# Tuning an antibody against a small Sphingobacterium protein

The target is a putative signal transducing protein from Sphingobacterium, or possibly one domain of it.

Target sequence: MENNWVKIATYTNELTSELAKVLLEQHGIVVVLLNKQDSSFKFGKIELLVQEGDAKNAQEIINEQNEKGIDEN

The binding site spans two helices, a neighbouring strand and the C-terminal tail. Our binder is an antibody Fv.

Starting design: VH: QVQLVQSGAEVKKPGSSVKVSCKASGGTVTNYLVSWVRQAPGQGLEWMGWILHLVGRRNYAQKFQGRVIITADESSNTAYMELNSLKSEDTAVYYCAKRQLNLPPDEDDANAEYREIWGQGTMVTVSS VL: DIVLTQTPLSLPVSLGDQASISCRSSQSLLRSNGGTSLHWYLQKPGQSPKLLIYKASNRNSGVPDRFSGSGSGTDFTLKISRVEAEDLGVYFCSQTNGDGIMTFGAGTKLELK

Folding the sequences together gives this model.
Amino acid sequence: MENNWVKIATYTNELTSELAKVLLEQHGIVVVLLNKQDSSFKFGKIELLVQEGDAKNAQEIINEQNEKGIDEN
Amino acid sequence: QVQLVQSGAEVKKPGSSVKVSCKASGGTVTNYLVSWVRQAPGQGLEWMGWILHLVGRRNYAQKFQGRVIITADESSNTAYMELNSLKSEDTAVYYCAKRQLNLPPDEDDANAEYREIWGQGTMVTVSS
Amino acid sequence: DIVLTQTPLSLPVSLGDQASISCRSSQSLLRSNGGTSLHWYLQKPGQSPKLLIYKASNRNSGVPDRFSGSGSGTDFTLKISRVEAEDLGVYFCSQTNGDGIMTFGAGTKLELK
């Protein structure tokens, strides 16, 4: 099977990572968040992973959310 | 033009509660950070709290903790701010503001657009 | 807690003047991604605040180029090259931390002499 987990995003903010995860899950995409906190808060990051077969769709959903005007339908 | 429409002005007695609504037209309130900010007459802006409904998260300013309740209703596309145990110093214009949280790739762009819209404000007067 | 200190609190001008407003932060506003979380708003009488400048130096859509923002770390400046009547009102600096908490300066009233 070619359903490897791939990283599609890295976040430094828990709130943005949670929003991305929930948005993708609403589209039926399984999401894993890996919190890779190091000994320094400067290197604390959260990786968003999806299955390889979902990666293109997941990126499109995130891009659409970013590209919509905040006042658009 | 204002893209968030807030409920009308209210006059309240001390000790009562007020619930201000903030209805979004077109876009949703659930995917965005909805903040509440107030401004007493002739004073500056004071952040009260926010809700990010989709993820089930809220945050309140310490000054208002225990008196403020911020909620959202997806079906009516409306956010609400309820302030309890009103005092005369709560007389203010209350604003909602909707902000888009930037997701990748925009999170890594130091100059990514900061997208925000404000409601028109709701005057709440608390008087004996 | 971050404190934003604006100076001056009142700025009398004549139309056509240059105007300069300072905002000083108690802590550096430089984020881990290199961005700066300092924003400027104009509130005209009877209106809600309107975003002018975001992330220290970026003009919001529709903002005339006579407005410019600059600054680094803790010291930030909003400049208006030629004040017009529509620019009168109260200017606020603001910062938003990673937890979404907003902090505002006390405001600078730009008014006619």
């Amino acid at each position: 099977m070619e359903n490897n987990w791939v990283k599609i995003a890295t976040y430094t903010n828990e709130l943005t990572s949670e929003l991305a995860k929930v948005l993708l899950e609403q589209h039926g995409i399984v999401v894993v968040l890996l919190n890779k906190q190091d000994s320094s808060f400067k290197f604390g990051k959260i990786e968003l992973l999806v299955q390889e077969g979902d990666a293109k769709n997941a990126q499109e959903i995130i891009n659409e959310q970013n590209e919509k005007g905040i006042d658009e339908n | 033009q204002v893209q968030l429409v807030q409920s009308g002005a209210e006059v309240k007695k001390p000790g009562s509660s007020v619930k201000v609504s903030c209805k979004a037209s077109g876009g949703t309130v659930t995917n965005y950070l909805v903040s509440w900010v107030r401004q007493a007459p002739g004073q500056g802006l004071e952040w009260m709290g926010w809700i990010l409904h989709l993820v089930g998260r809220r945050n309140y300013a310490q000054k208002f903790q225990g008196r403020v309740i911020i909620t959202a209703d997806e079906s009516s596309n409306t956010a609400y701010m309820e302030l309890n145990s009103l005092k005369s110093e709560d007389t203010a214009v209350y604003y909602c503001a909707k902000r888009q949280l930037n997701l990748p790739p925009d999170e890594d762009d130091a100059n990514a657009e900061y997208r925000e819209i404000w409601g028109q404000g709701t005057m709440v007067t608390v008087s004996s | 807690d971050i404190v934003l200190t604006q100076t001056p609190l009142s700025l009398p001008v004549s139309l056509g003047d240059q105007a300069s407003i300072s905002c000083r932060s108690s802590q550096s506003l430089l984020r881990s991604n290199g961005g700066t979380s300092l924003h400027w708003y104009l509130q005209k009488p009877g209106q809600s605040p309107k975003l002018l400048i975001y992330k220290a130096s970026n003009r919001n859509s529709g903002v005339p180029d006579r407005f410019s923002g600059s600054g680094s770390g803790t010291d930030f400046t909003l400049k208006i090259s030629r004040v017009e009547a529509e620019d009168l009102g109260v200017y606020f600096c603001s910062q938003t931390n990673g937890d979404g908490i907003m902090t505002f300066g006390a405001g600078t009233k730009l008014e006619l002499k």

Each chain is numbered sequentially. Binder residues are marked VH or VL, and unmarked residues belong to the target. Each step mutates the template, the best design so far. All structures and outcomes here come from computer prediction, with no laboratory measurement.

## 1. Can histidine replace arginine in CDR-H3?

VH Arg99→His is predicted to destabilize the complex and is dropped. Both side chains only graze Ile70, so the contacts offer no explanation.

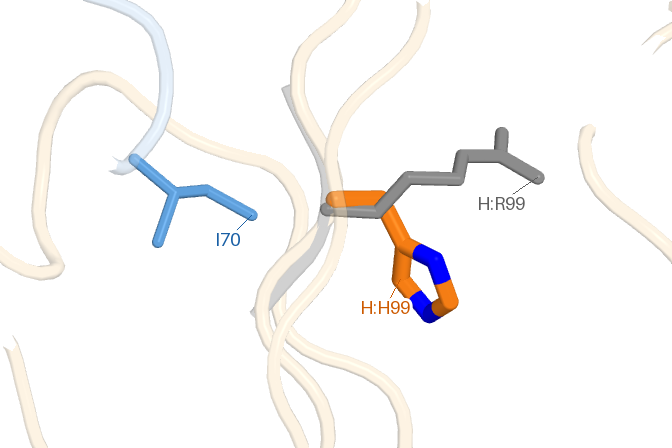
VH Arg99→His beside Ile70, with the old side chain gray, the new one orange and the target blue. Here and below, any dashes link polar atoms that lie close in one sampled model; some don't hold up in repeat predictions, and the text doesn't count them.

## 2. What does threonine do in CDR-H1?

VH Asn31→Thr is expected to help, and it enters the template. Both residues hydrogen-bond to Gln65. Threonine's branched, less flexible side chain may hold that bond more steadily, though the contacts themselves are unchanged.

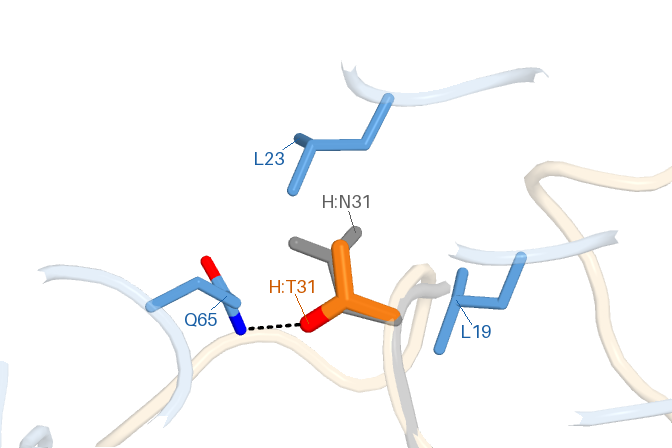
VH Asn31→Thr with Leu19, Leu23 and Gln65.

## 3. Proline or leucine at VH 105?

VH Pro105→Leu is predicted to stabilize the complex, so it stays. Proline merely brushes the strand and the C-terminal helix, whereas leucine settles against Gln59 and Ile62. Its longer nonpolar reach probably outweighs some packing lost elsewhere. Nearby, VH Leu103 gains contact with Tyr11.

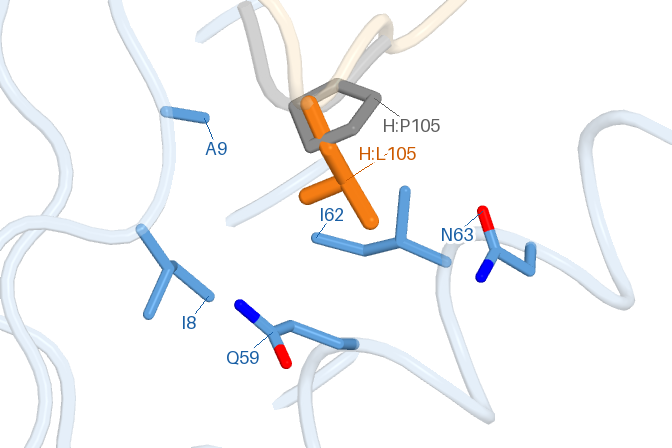
VH Pro105→Leu among Ile8, Ala9, Gln59, Ile62 and Asn63.

## 4. What if one glycine arrives and another leaves?

Together, VH Leu33→Gly and VL Gly98→Asn are expected to hurt badly, and neither is kept. CDR-H1 loses a light touch on Leu15, and VH Lys98 loses its hydrogen bond to the Ile70 backbone. In CDR-L3, the asparagine packs and makes a backbone hydrogen bond with Asn13. Removing the leucine may loosen its loop, but this step cannot separate the mutations.

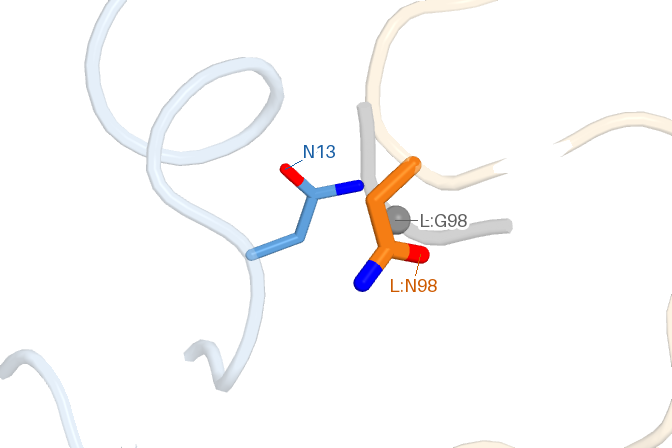
VL Gly98→Asn next to Asn13.

## 5. How do aromatic rings fare in CDR-H3 and CDR-L3?

The pair VH Asn102→Tyr and VL Gly100→Phe is predicted to stabilize the complex, and both join the template. Tyrosine rests against Asn66, which asparagine only skimmed. Phenylalanine covers Asn13 and Leu15, where glycine made no steady contact, although VH Leu101 lets go of Leu15. Burying more surface plausibly helps, but the credit belongs to the pair.

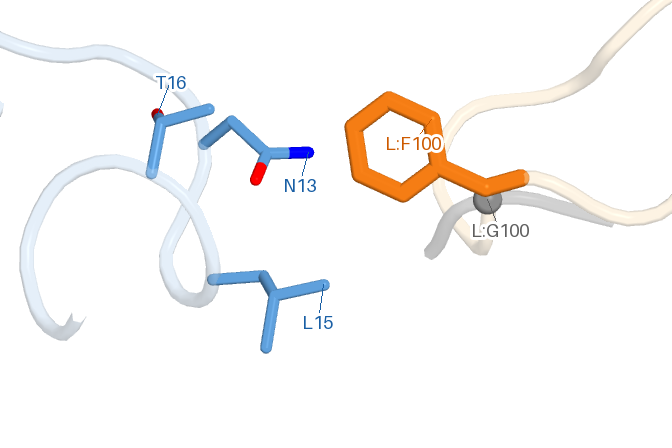
VL Gly100→Phe with Asn13, Leu15 and Thr16.

## 6. Does the kind of positive charge matter in CDR-L1?

VL Arg31→Lys leaves predicted stability about the same, and the template stands. The charge is preserved, and neither residue steadily touches the target.

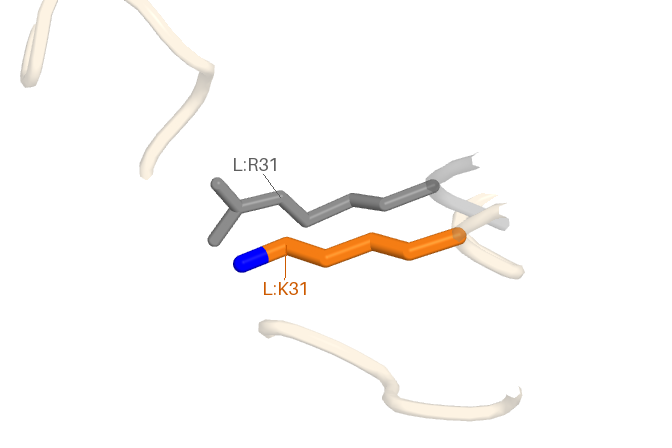
VL Arg31→Lys, with no target residue close enough to draw.

## 7. What about serine in CDR-H3 and alanine in CDR-L2?

VH Pro104→Ser with VL Asn60→Ala is expected to make little difference, so neither is adopted. Serine keeps proline's backbone hydrogen bond to Tyr11 but not its packing. VL 60 makes no steady contact either way. Along the tail, VH Tyr32 trades Ile70 for Gly69 and Glu72, perhaps offsetting the losses.

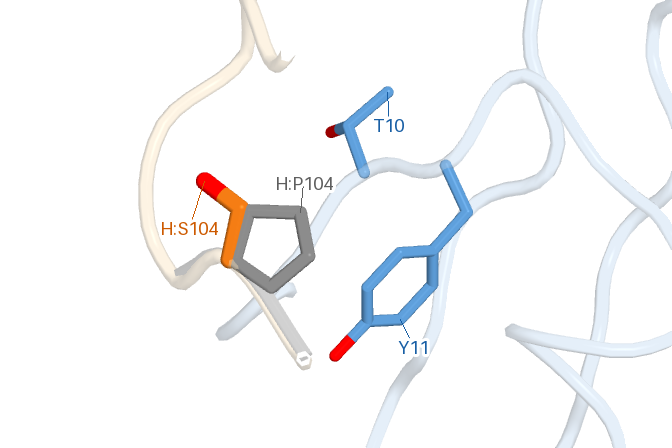
VH Pro104→Ser beside Thr10 and Tyr11.

## 8. What follows a charge reversal plus a leucine?

Combining VH Arg57→Asp with VH Tyr102→Leu is predicted to destabilize the complex, and both are discarded. In CDR-H2, arginine lies against Leu15 and forms a salt bridge with Glu18. Aspartate loses that bridge and shares the glutamate's negative charge. The new leucine packs against Tyr11, Leu19 and Ala20 instead of Asn66, and the binding pose shifts. The lost bridge is a likely culprit, though neither mutation is tested alone.

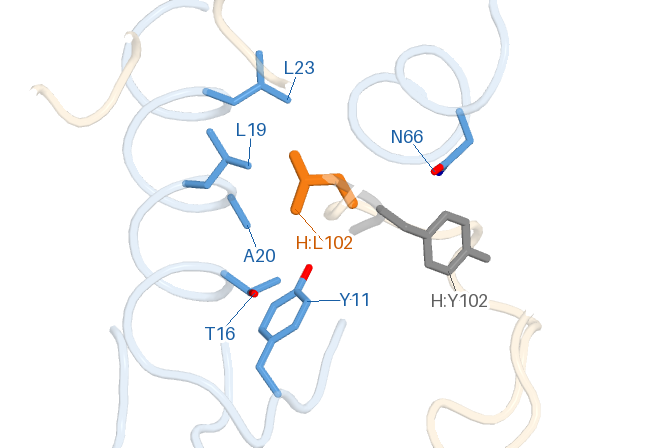
VH Tyr102→Leu among Tyr11, Thr16, Leu19, Ala20, Leu23 and Asn66.

## 9. How does CDR-L3 take a negative charge?

No real change is predicted for VL Thr96→Glu, which is set aside. Neither side chain has a steady partner on the target.

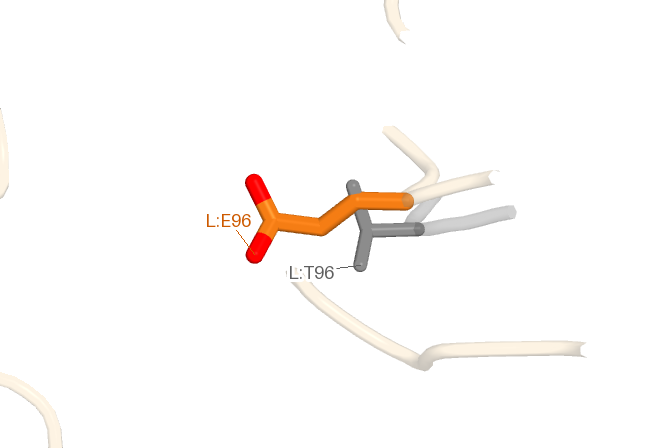
VL Thr96→Glu, with no target residue within drawing range.

## 10. What does glutamine do at VH 99?

VH Arg99→Gln is expected to be roughly neutral, so arginine remains. Glutamine also just grazes Ile70. Since it is uncharged, lost charge alone is unlikely to explain histidine's result in step 1. The ring may fit the loop less well than a flexible chain.

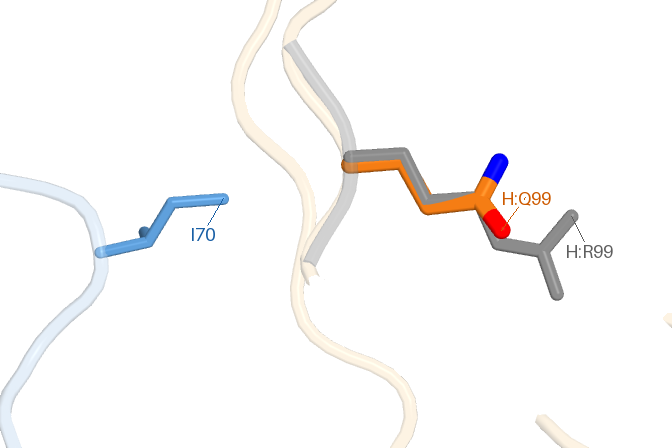
VH Arg99→Gln near Ile70.

## 11. What does asparagine at VL 98 do alone?

By itself, VL Gly98→Asn barely alters predicted stability and is not retained. Either residue supplies the backbone hydrogen bond to Asn13. This points toward VH Leu33→Gly as the problem in step 4, although the template has changed since then.

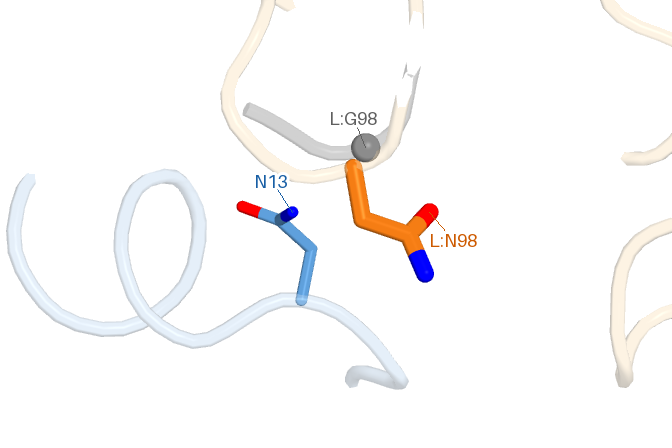
VL Gly98→Asn alongside Asn13.

## 12. Leucine or glutamine at VH 103?

VH Leu103→Gln is predicted to destabilize the complex severely, and leucine stays. Leucine nestles among Tyr11, Thr16, Leu19 and Ala20. Glutamine retains only the Thr16 packing and the backbone hydrogen bond to Asn66, probably because its polar amide suits this largely hydrophobic pocket poorly. The hydrogen bonds from VH Thr31 to Gln65 and VH Pro104 to Tyr11 also disappear.

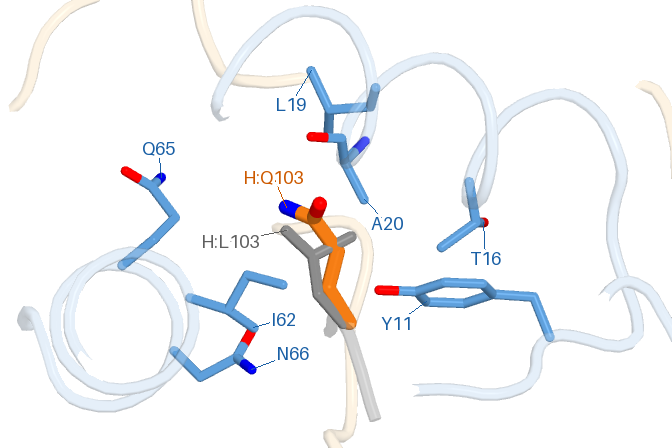
VH Leu103→Gln among Tyr11, Thr16, Leu19, Ala20, Ile62, Gln65 and Asn66.

## 13. What happens when both neighbours of VH 103 change?

VH Tyr102→Asn plus VH Pro104→Val is expected neither to help nor to hurt much, leaving the template as it is. Valine takes over the packing against Asn66, while the backbone hydrogen bond to Tyr11 passes to VH Leu103, which loses some packing. The loop seems able to redistribute its contacts, so the tyrosine may be replaceable.

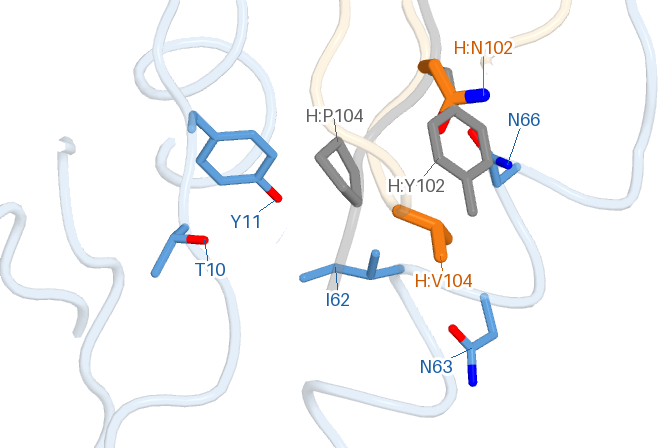
VH Tyr102→Asn and VH Pro104→Val with Thr10, Tyr11, Ile62, Asn63 and Asn66.

## 14. How does proline sit against the tail?

With VH Gly27→Pro, predicted stability hardly moves, and glycine is kept. This CDR-H1 glycine makes backbone hydrogen bonds with Glu72 and Asn73. Proline, which lacks a backbone NH, packs against Lys68 and Asp71 instead. The tail appears to accept either arrangement.

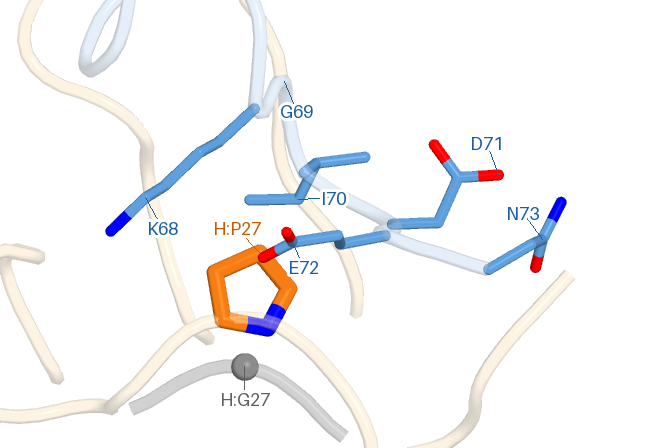
VH Gly27→Pro beside the tail from Lys68 to Asn73.

## 15. Histidine or glutamine in CDR-H2?

VH His53→Gln comes out about even in predicted stability and is not carried forward. Although its neighbours engage the target, neither residue at this position does so steadily.

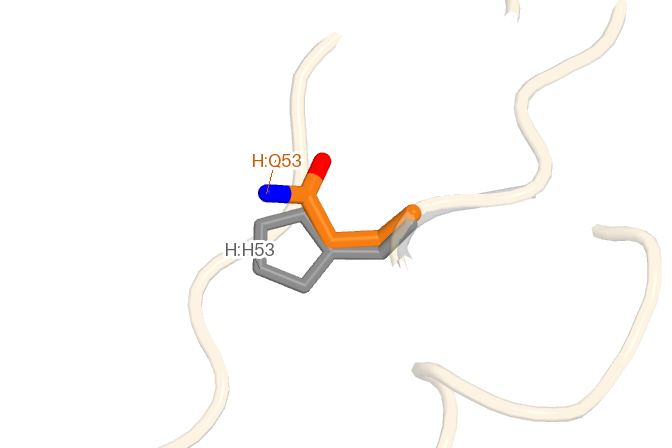
VH His53→Gln, with no target residue near enough to show.

## 16. How does threonine fit at VH 103?

VH Leu103→Thr is expected to hurt, so it is dropped. Threonine still packs against Tyr11, Thr16 and Ala20 and adds a hydrogen bond to Asn66, but it misses Leu19. VH Thr31 again loses its bond to Gln65. Keeping more of the pocket's packing may explain why the penalty is milder than glutamine's.

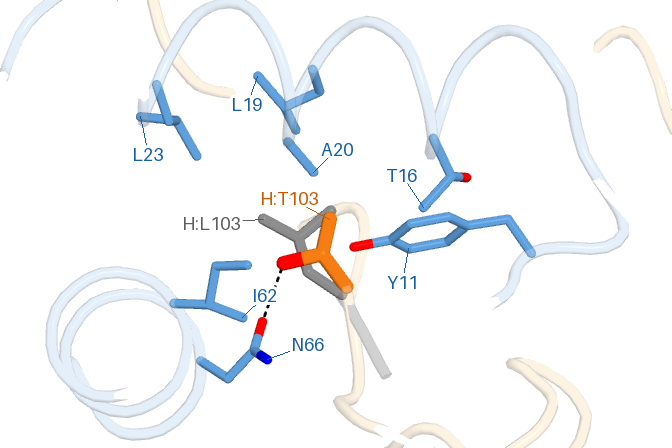
VH Leu103→Thr among Tyr11, Thr16, Leu19, Ala20, Leu23, Ile62 and Asn66.

## What does this target want?

The best design comes from step 5 and carries VH Asn31→Thr, VH Asn102→Tyr, VH Pro105→Leu and VL Gly100→Phe. It is predicted to form a far more stable complex than the starting design, with moderate confidence in the modelled interface.

Final design: VH: QVQLVQSGAEVKKPGSSVKVSCKASGGTVTTYLVSWVRQAPGQGLEWMGWILHLVGRRNYAQKFQGRVIITADESSNTAYMELNSLKSEDTAVYYCAKRQLYLPLDEDDANAEYREIWGQGTMVTVSS VL: DIVLTQTPLSLPVSLGDQASISCRSSQSLLRSNGGTSLHWYLQKPGQSPKLLIYKASNRNSGVPDRFSGSGSGTDFTLKISRVEAEDLGVYFCSQTNGDFIMTFGAGTKLELK

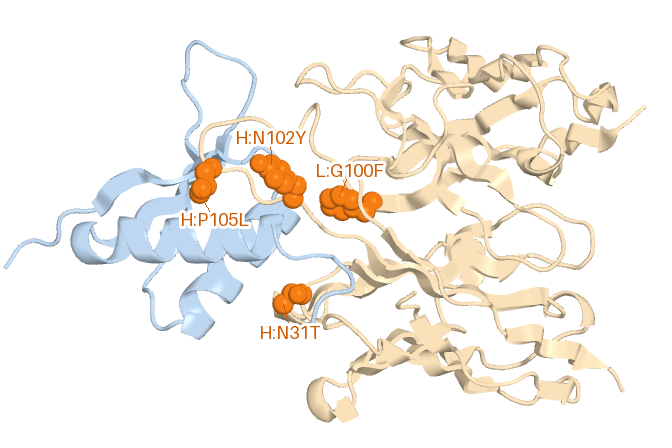
The final complex, with the target pale blue, the binder pale orange and the mutated side chains as orange spheres.

The predictions favor nonpolar side chains against the helices. The clearest cases are leucine at VH 103, in the pocket formed by Tyr11, Thr16, Leu19 and Ala20, and leucine at VH 105, against Gln59 and Ile62. The rings at VH 102 and VL 100 are favored as a pair. VH Trp50, Leu52, Leu54, Val55 and Leu101 cover the face around Leu15, Leu19 and Val22, though none was mutated.

Among polar contacts, the predictions favor threonine at VH 31 for Gln65 and, less certainly, a positive charge at VH 57 for Glu18. They argue against polar replacements at VH 103, histidine at VH 99, and probably aspartate at VH 57 and glycine at VH 33. Swaps confined to positions that do not touch the target offer little expected gain.